The site on this target, ribosomal protein uL22 from the Cyanobacteriota/Melainabacteria group, poses a mixed chemical problem. Its helices and an adjoining loop expose greasy side chains among lysines and arginines. A binder has to cover nonpolar surface while accommodating charged groups that are costly to strip of water.

Target sequence: MIKVKAQAKWIKISPRKLGRVLELVRGKLAVEALRLLGFMPQKGARILEKVVKSALANAKNNYKLGEGDLLVTEAYVNKGITMRRWQPRARGRIDPVKKRTSHVTVWVSPRPTPAPSEKGPATGQAKRKGKGAGKKRPKEEG

Starting antibody Fv: VH: EVQLVESGGGLVQPGGSLRLSCAASGFTDDDGWMSWVRQAPGKGLEWVSVIYDDGDTYYADSVKGRFTISRHNSKNTLYLQMNSLRAEDTAVYYCARGWGLKEVWGQGTTVTVSS VL: DIVMTQSPSFLSASVGDRVTITCRASQGIDYKLAWYQQKPGKAPKLLIYAASYLASGVPSRFSGSGSGTEFTLTISSLQPEDFATYYCQQFEDWSSWTFGQGTKLEIK

Predicted structure:
Amino acid sequence: MIKVKAQAKWIKISPRKLGRVLELVRGKLAVEALRLLGFMPQKGARILEKVVKSALANAKNNYKLGEGDLLVTEAYVNKGITMRRWQPRARGRIDPVKKRTSHVTVWVSPRPTPAPSEKGPATGQAKRKGKGAGKKRPKEEG
Amino acid sequence: EVQLVESGGGLVQPGGSLRLSCAASGFTDDDGWMSWVRQAPGKGLEWVSVIYDDGDTYYADSVKGRFTISRHNSKNTLYLQMNSLRAEDTAVYYCARGWGLKEVWGQGTTVTVSS
Amino acid sequence: DIVMTQSPSFLSASVGDRVTITCRASQGIDYKLAWYQQKPGKAPKLLIYAASYLASGVPSRFSGSGSGTEFTLTISSLQPEDFATYYCQQFEDWSSWTFGQGTKLEIK
Repeated sequence: MIKVKAQAKWIKISPRKLGRVLELVRGKLAVEALRLLGFMPQKGARILEKVVKSALANAKNNYKLGEGDLLVTEAYVNKGITMRRWQPRARGRIDPVKKRTSHVTVWVSPRPTPAPSEKGPATGQAKRKGKGAGKKRPKEEG
Repeated sequence: EVQLVESGGGLVQPGGSLRLSCAASGFTDDDGWMSWVRQAPGKGLEWVSVIYDDGDTYYADSVKGRFTISRHNSKNTLYLQMNSLRAEDTAVYYCARGWGLKEVWGQGTTVTVSS
Repeated sequence: DIVMTQSPSFLSASVGDRVTITCRASQGIDYKLAWYQQKPGKAPKLLIYAASYLASGVPSRFSGSGSGTEFTLTISSLQPEDFATYYCQQFEDWSSWTFGQGTKLEIK
């Protein structure tokens, strides 16, 4: 399976804050992810928008893949170095503070062939389809 | 679950000052935005000020130089210092906070500037 | 400043009708638009974000569309509780938020 990645390293945003933004884009079409990230007025969203755009460009340039059918199949943050900075305090004292950094990785892949057999819920409960197919794709998306 | 409660509104003479507070419950960290939006009686919504997760602040032209937005994350409180108040500042003042795709508004506090 | 202009300013419709409210930006804002509902005496409530995504808890009869400079909020089958004033807001300019002037919807 073709997987195309892009990374940003040494980001001066904590892994927790970036992780919360990543949760919103996992499993989405990359173009939908860009739309959501572009709407969010947060520093982490701007960085991730650039990373997703870079992944799409890599997919187009290196694998000739169309942007409209790419999913964000993996997105994760790793801890970078923790920088120790000093803040001024009273009487000329300085206190140490921790400044966490992050590395973010985004992978995009072509979506599986859309199944037109996403059957209408003529039965209302019809979306239990994954049970009979085994444990393959539904687990990976979870 | 997350609730915002504004306070500090009241009646004040032109040229006076007020400080509005917005206390949050159930939400202690914020990597999004916090904002003040006001609504004069019978009028539409008017943005007043915003503070972002990196600490940057911005103001509507109508309040620039008179109002100051600030926050204390350890106290989970947003402030609006309003100086040199004018009659046209009379409004209900709402605070709002956004994080990711979530957004919460307070009930508003009324500011009346009258001679 | 990016000026947001709503049309119409006032709208009267019957329960069950399809209602459309439009919002125009004075310059391109891509999809960086939100729709709010405000009932009398209450704070605004987010309905639509990023032009077309429903906020949590918003009924599916609400929908948003558009990009660039022209945006539409549609209520597919108007209900009595939809009486409210509706506002659009742009998020393109982080330094200067702007709201549309509002559209008051009456149910008749």

Binder residues are marked HC (heavy chain) or LC (light chain) and numbered sequentially along each chain, not by an antibody scheme. Unmarked residues belong to the target. Every structure and every verdict on binding here comes from computation, not experiment. Each variant is compared with the baseline, the best design up to that point.

## Variant 1: HC 101 and LC 52

Q: HC L101, in CDR-H3, packs against L36 and M40, while LC S52 hydrogen-bonds to R35. What do HC L101Y and LC S52Q do together?

A: The pair is predicted to be harmless, but the baseline stays. The binder shifts, the tyrosine meets L24 instead, and the glutamine keeps the bond to R35. HC W99 also gains contacts, so gains and losses may cancel.

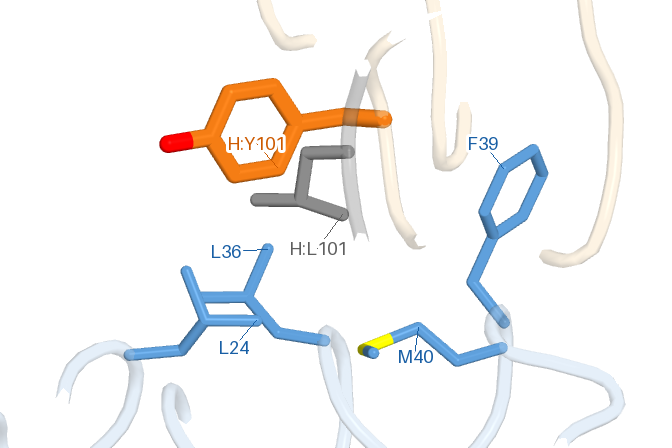
HC L101Y near target L24, L36, F39 and M40, with the old side chain gray, the new one orange and the target blue. These views use one predicted model apiece and draw its polar contacts as dashes; a bond that most other predictions lack is treated as absent in the text.

## Variant 2: HC 33

Q: HC W33, in CDR-H1, rests on P41 in the target's loop. How does HC W33S fare?

A: The modelled interface improves, and this becomes the baseline. Serine still touches P41, and HC W99 gains L24 and Q42, although LC Y31 loses its hydrogen bond to the L34 backbone. The smaller residue may give CDR-H3 room to settle.

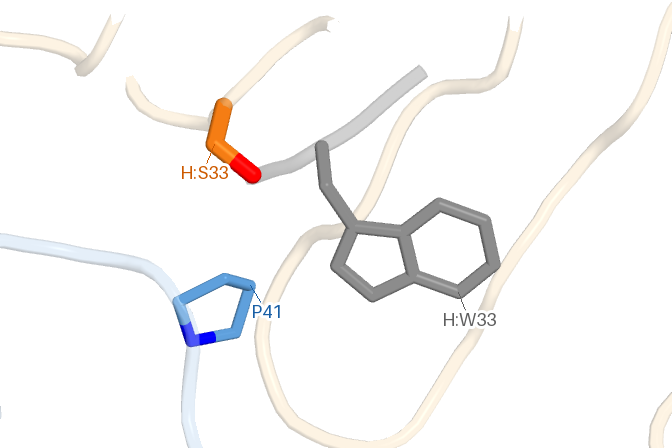
HC W33S beside target P41.

## Variant 3: HC 100 and LC 91

Q: HC G100 hydrogen-bonds to Q42 through its backbone, and LC F91 lies against F39. What follows from HC G100L with LC F91Y?

A: The pair is predicted to boost binding, and both mutations are carried forward. In a shifted pose, the leucine keeps the backbone bond and adds R20, V21 and L24, while the tyrosine stays on F39. HC L101 also reaches L24, though HC D31 loses its salt bridge to R20. Covering more greasy helix surface is a plausible cause, but neither mutation is tested alone.

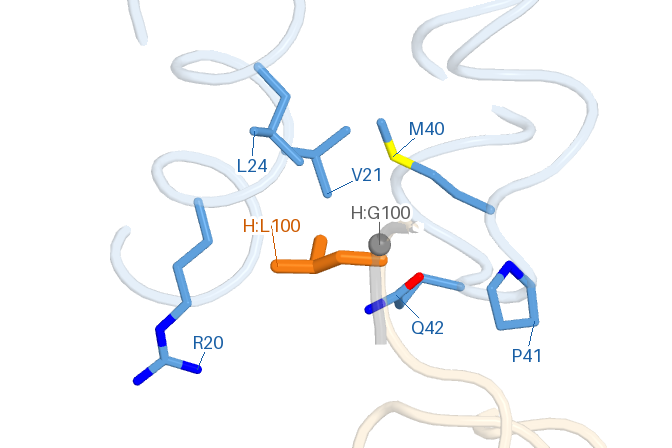
HC G100L with target R20, V21, L24 and Q42.

## Variant 4: HC 101

Q: HC L101 now touches L24, L36 and M40. What is the effect of HC L101P?

A: The modelled interface deteriorates sharply, so leucine stays. Proline makes no lasting contact, the binder moves, and HC D30 loses a salt bridge to K17. Proline probably lacks the reach of leucine or tyrosine, and its ring may distort the loop.

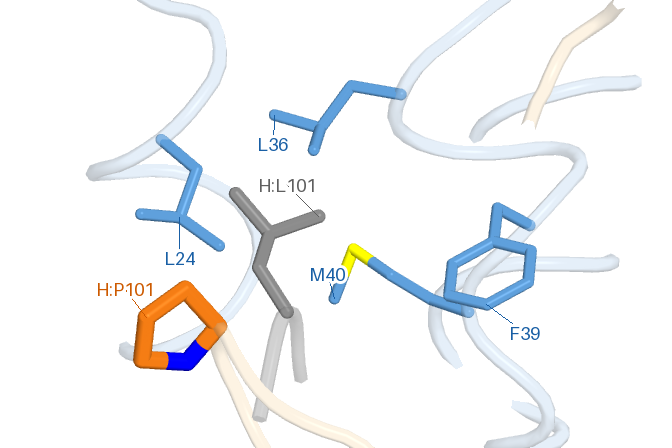
HC L101P near target L24, L36, F39 and M40.

## Variant 5: HC 98

Q: HC G98, at the base of CDR-H3, only grazes P41. What happens with HC G98L?

A: Predicted binding is about level, and glycine is kept. The leucine contacts F39 and P41, but the pose shifts and HC D53 leaves K43. A nonpolar side chain seems to fit here, with the rearrangement perhaps offsetting its benefit.

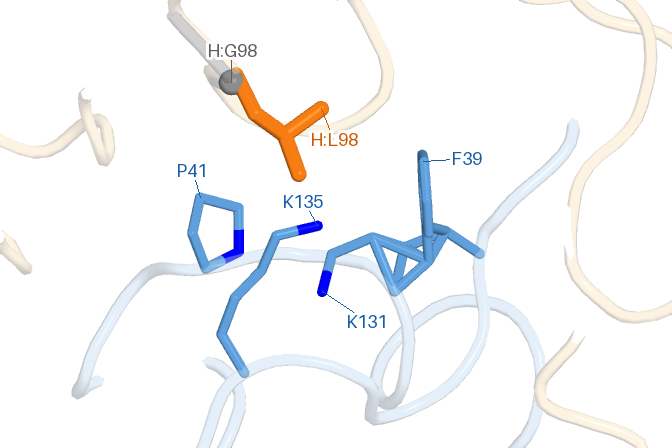
HC G98L near target F39 and P41, with the old binder overlaid on the new pose.

## Variant 6: HC 54 and LC 49

Q: HC D54 sits against K43, and the framework residue LC Y49 covers L36 and F39. How do HC D54E and LC Y49A compare?

A: They are predicted to weaken binding greatly and are dropped. As the binder moves, the glutamate lands on I13, the alanine retains only F39, and the HC D30 salt bridge to K17 breaks. Losing aromatic cover over L36 could be costly, though the longer acid may contribute too.

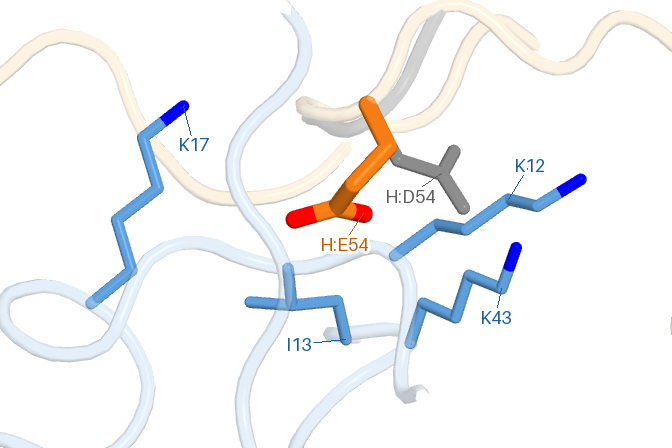
HC D54E among target K12, I13, K17 and K43, with the old binder overlaid on the new pose.

## Variant 7: HC 29 and HC 101

Q: HC D29 forms salt bridges with R16 and R20, and HC L101 contacts L24, L36 and M40. What comes of HC D29P plus HC L101A?

A: This combination is expected to hurt badly, and the baseline holds. The proline has no stable partner, the alanine merely brushes L36, F39 and M40, and CDR-H1 loses its contacts with K17 in the altered pose. Charge pairing and nonpolar packing disappear together, so either loss could be responsible.

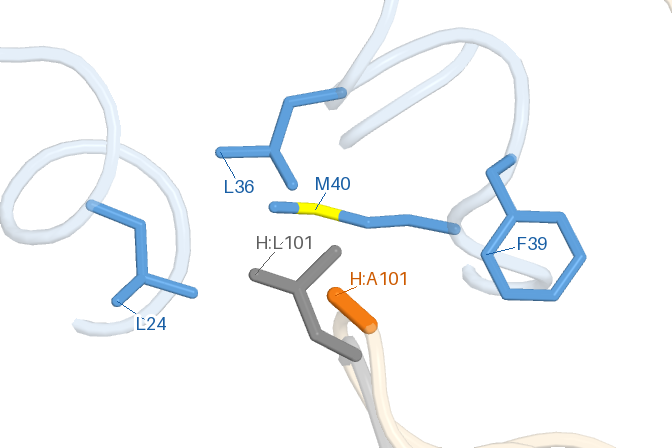
HC L101A near target L24, L36, F39 and M40.

## Variant 8: HC 33 and LC 91

Q: HC S33 touches P41, and LC Y91 touches F39. What do HC S33N and LC Y91F change?

A: They are predicted to diminish binding, so neither is kept. Both new residues retain those partners, but the pose shifts, LC L46 leaves F39, and LC Y31 loses its bond to the L34 backbone. Extra bulk at HC 33 or the missing hydroxyl at LC 91 may unsettle the fit.

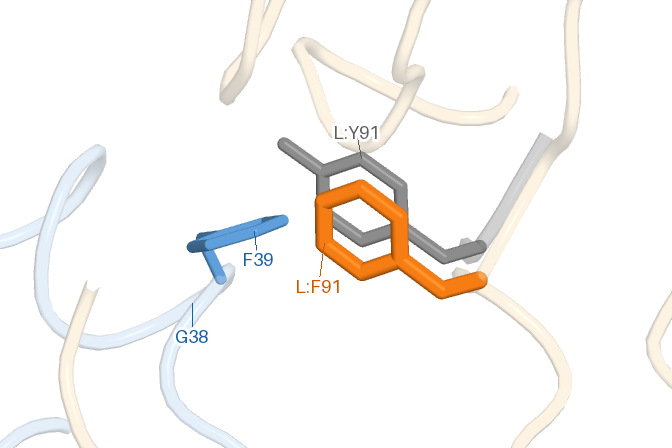
LC Y91F beside target G38 and F39.

## Variant 9: HC 100 and LC 31

Q: HC L100 lies on R20, V21 and L24 and bonds to Q42 through its backbone. LC Y31 lies on R35 and bonds to the L34 backbone. What about HC L100H with LC Y31K?

A: The pair is predicted to be very harmful and is set aside. The modelled complex is too uncertain for contacts to be read. Histidine may be too polar for the greasy patch, and lysine may repel R35, but both ideas are conjecture.

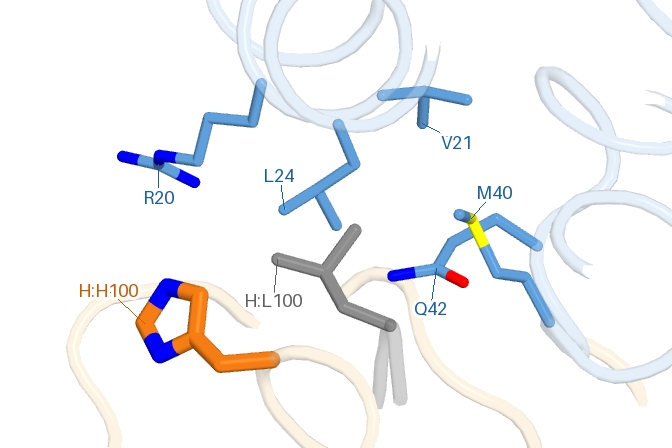
HC L100H near target R20, V21, L24 and Q42, with the variant overlaid on the earlier design's pose.

## Variant 10: HC 98

Q: HC G98 has just its faint contact with P41. How does HC G98D do?

A: A large drop in binding is predicted, and glycine stays. The aspartate presses on P41, the binder shifts, and LC Y53 loses L36. Since leucine is tolerated here, the likely trouble is a charge buried against nonpolar surface, not size.

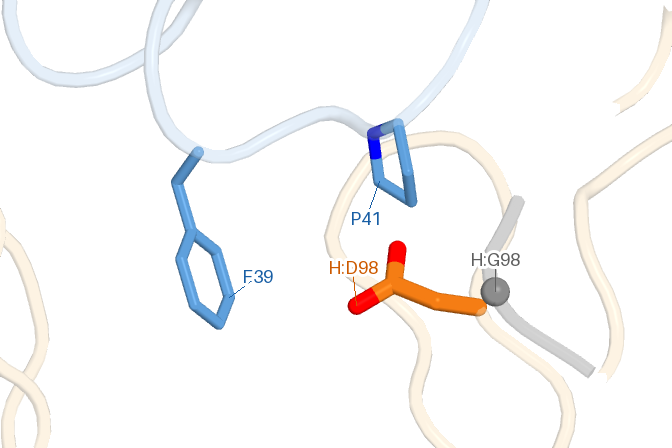
HC G98D beside target F39 and P41.

## Variant 11: LC 94 and LC 97

Q: In CDR-L3, LC W94 packs against R46, while LC W97 has no consistent target contact. What results from LC W94R and LC W97L?

A: Together they are predicted to strengthen binding, and both join the baseline. The pose shifts, the arginine lies against R46 despite their shared charge, and the leucine stays off the target. Arginines can stack, and removing tryptophans may relax the loop, but the contacts do not explain the gain.

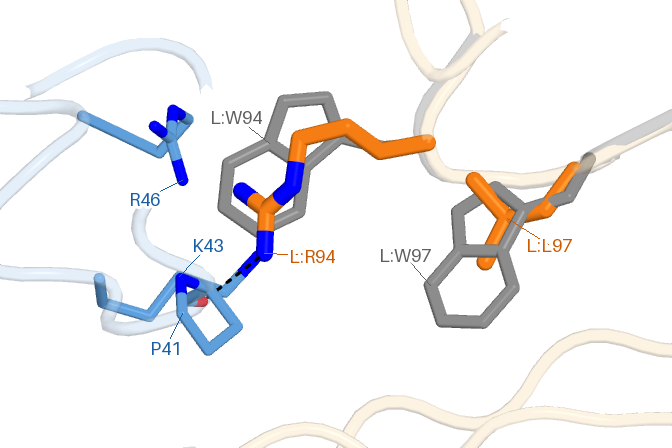
LC W94R and LC W97L with target P41, K43 and R46, with the old binder overlaid on the new pose.

## Variant 12: HC 100 and LC 91

Q: HC L100 contacts R20, V21, L24 and Q42, and LC Y91 now contacts both G38 and F39. What happens on reverting them with HC L100G and LC Y91F?

A: The modelled interface deteriorates, and the baseline is unchanged. Glycine keeps only the backbone bond to Q42, phenylalanine keeps only F39, and HC L101 loses L24. This agrees with variant 3 and points to lost packing, again without separating the two positions.

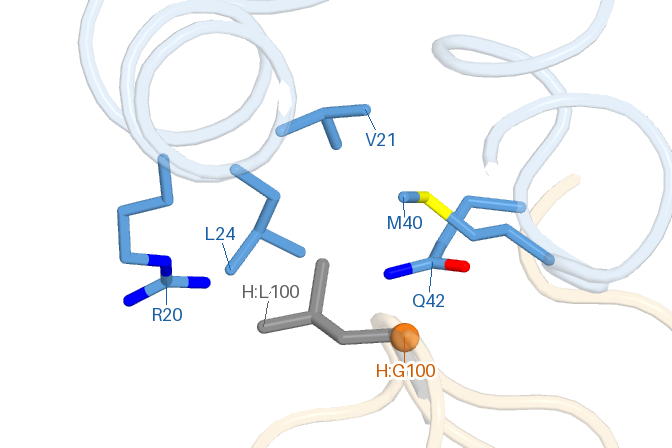
HC L100G with target R20, V21, L24 and Q42.

## Variant 13: LC 52

Q: LC S52, in CDR-L2, now scarcely reaches R35. What does LC S52R do?

A: It is expected neither to help nor to hurt, and serine remains. The arginine forms a salt bridge with E32, and neighboring residues gain hydrogen bonds, but it also lies against the positive R35. Attraction and repulsion may balance.

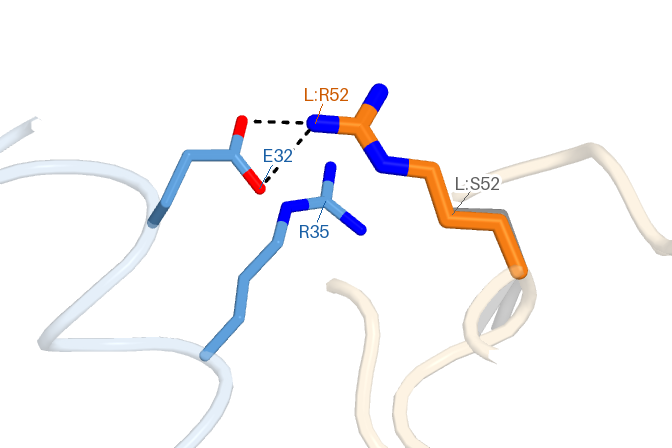
LC S52R beside target E32 and R35.

## Variant 14: HC 57 and HC 99

Q: HC T57 makes no regular contact with the target, and HC W99 leans on R20. How do HC T57I and HC W99D fare?

A: Predicted binding hardly moves, so neither is adopted. The isoleucine also stays clear, while the aspartate forms a salt bridge with R20 and a hydrogen bond with Q42. These polar contacts may simply replace what the ring provides.

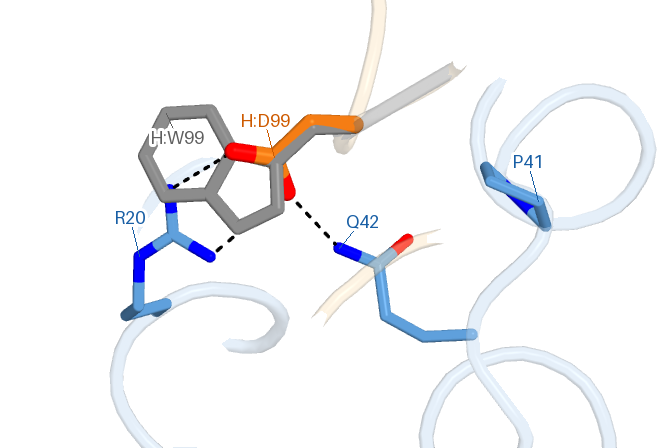
HC W99D near target R20, P41 and Q42, with the old binder overlaid on the new pose.

## Variant 15: HC 99 and LC 31

Q: HC W99 rests on R20 and LC Y31 on R35. What is the effect of exchanging ring types with HC W99Y and LC Y31W?

A: The exchange is predicted to be harmless, with no gain to carry forward. The tyrosine contacts Q42 instead of R20, and the tryptophan spreads over L34, R35 and G38. Both positions seem to accept either ring, and broader contact brings no evident net benefit.

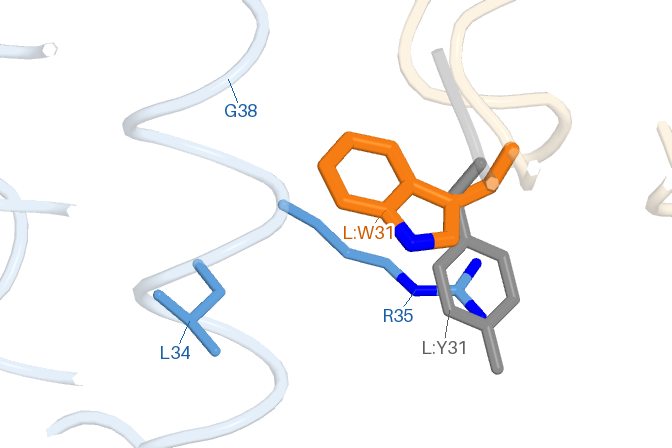
LC Y31W beside target L34, R35 and G38.

## Variant 16: LC 93

Q: LC D93, in CDR-L3, has no persistent partner on the target. What follows from LC D93N?

A: The modelled interface is about as good as before, and the baseline stands. The pose shifts, but asparagine finds no partner either, suggesting that this charge matters little.

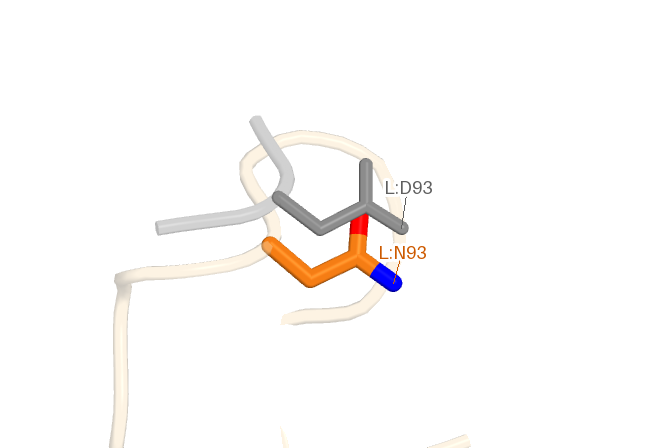
LC D93N, with no target residue close enough to be drawn.

## The resulting design

The best design overall is variant 11, which carries HC W33S, HC G100L, LC F91Y, LC W94R and LC W97L. Its interface is modelled with confidence, and it is predicted to bind far better than the starting antibody.

Final sequence: VH: EVQLVESGGGLVQPGGSLRLSCAASGFTDDDGSMSWVRQAPGKGLEWVSVIYDDGDTYYADSVKGRFTISRHNSKNTLYLQMNSLRAEDTAVYYCARGWLLKEVWGQGTTVTVSS VL: DIVMTQSPSFLSASVGDRVTITCRASQGIDYKLAWYQQKPGKAPKLLIYAASYLASGVPSRFSGSGSGTEFTLTISSLQPEDFATYYCQQYEDRSSLTFGQGTKLEIK

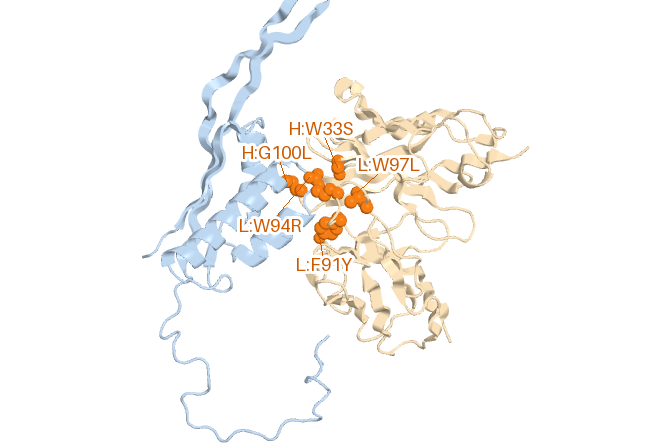
The whole final complex, with the target pale blue, the binder pale orange and side chains that differ from the start as orange spheres.

## What the target wants

The predictions favor nonpolar cover over V21, L24, L36, F39 and M40. Leucines at HC 100 and HC 101 supply much of it, joined by aromatic rings at LC 49, LC 53 and LC 91. Tyrosine at LC 91 appears preferable to phenylalanine, though it is only ever changed alongside another residue. Beside P41, the models favor a small serine at HC 33 and accept glycine or leucine at HC 98.

Around this core, the favored design keeps acidic CDR-H1 residues by K17, the HC 100 backbone bonded to Q42, and HC D53 bonded to the K43 backbone. Arginine at LC 94 with leucine at LC 97 is predicted to be helpful as a pair, for unclear reasons. LC 52, LC 93 and HC 99 look permissive, and new salt bridges from LC 52 or HC 99 bring no predicted gain.

The clearest things to avoid, according to the predictions, are proline at HC 101 and aspartate at HC 98. Paired mutations also caution against shrinking HC 100, HC 101 or LC 49, removing the acid at HC 29, and combining histidine at HC 100 with lysine at LC 31.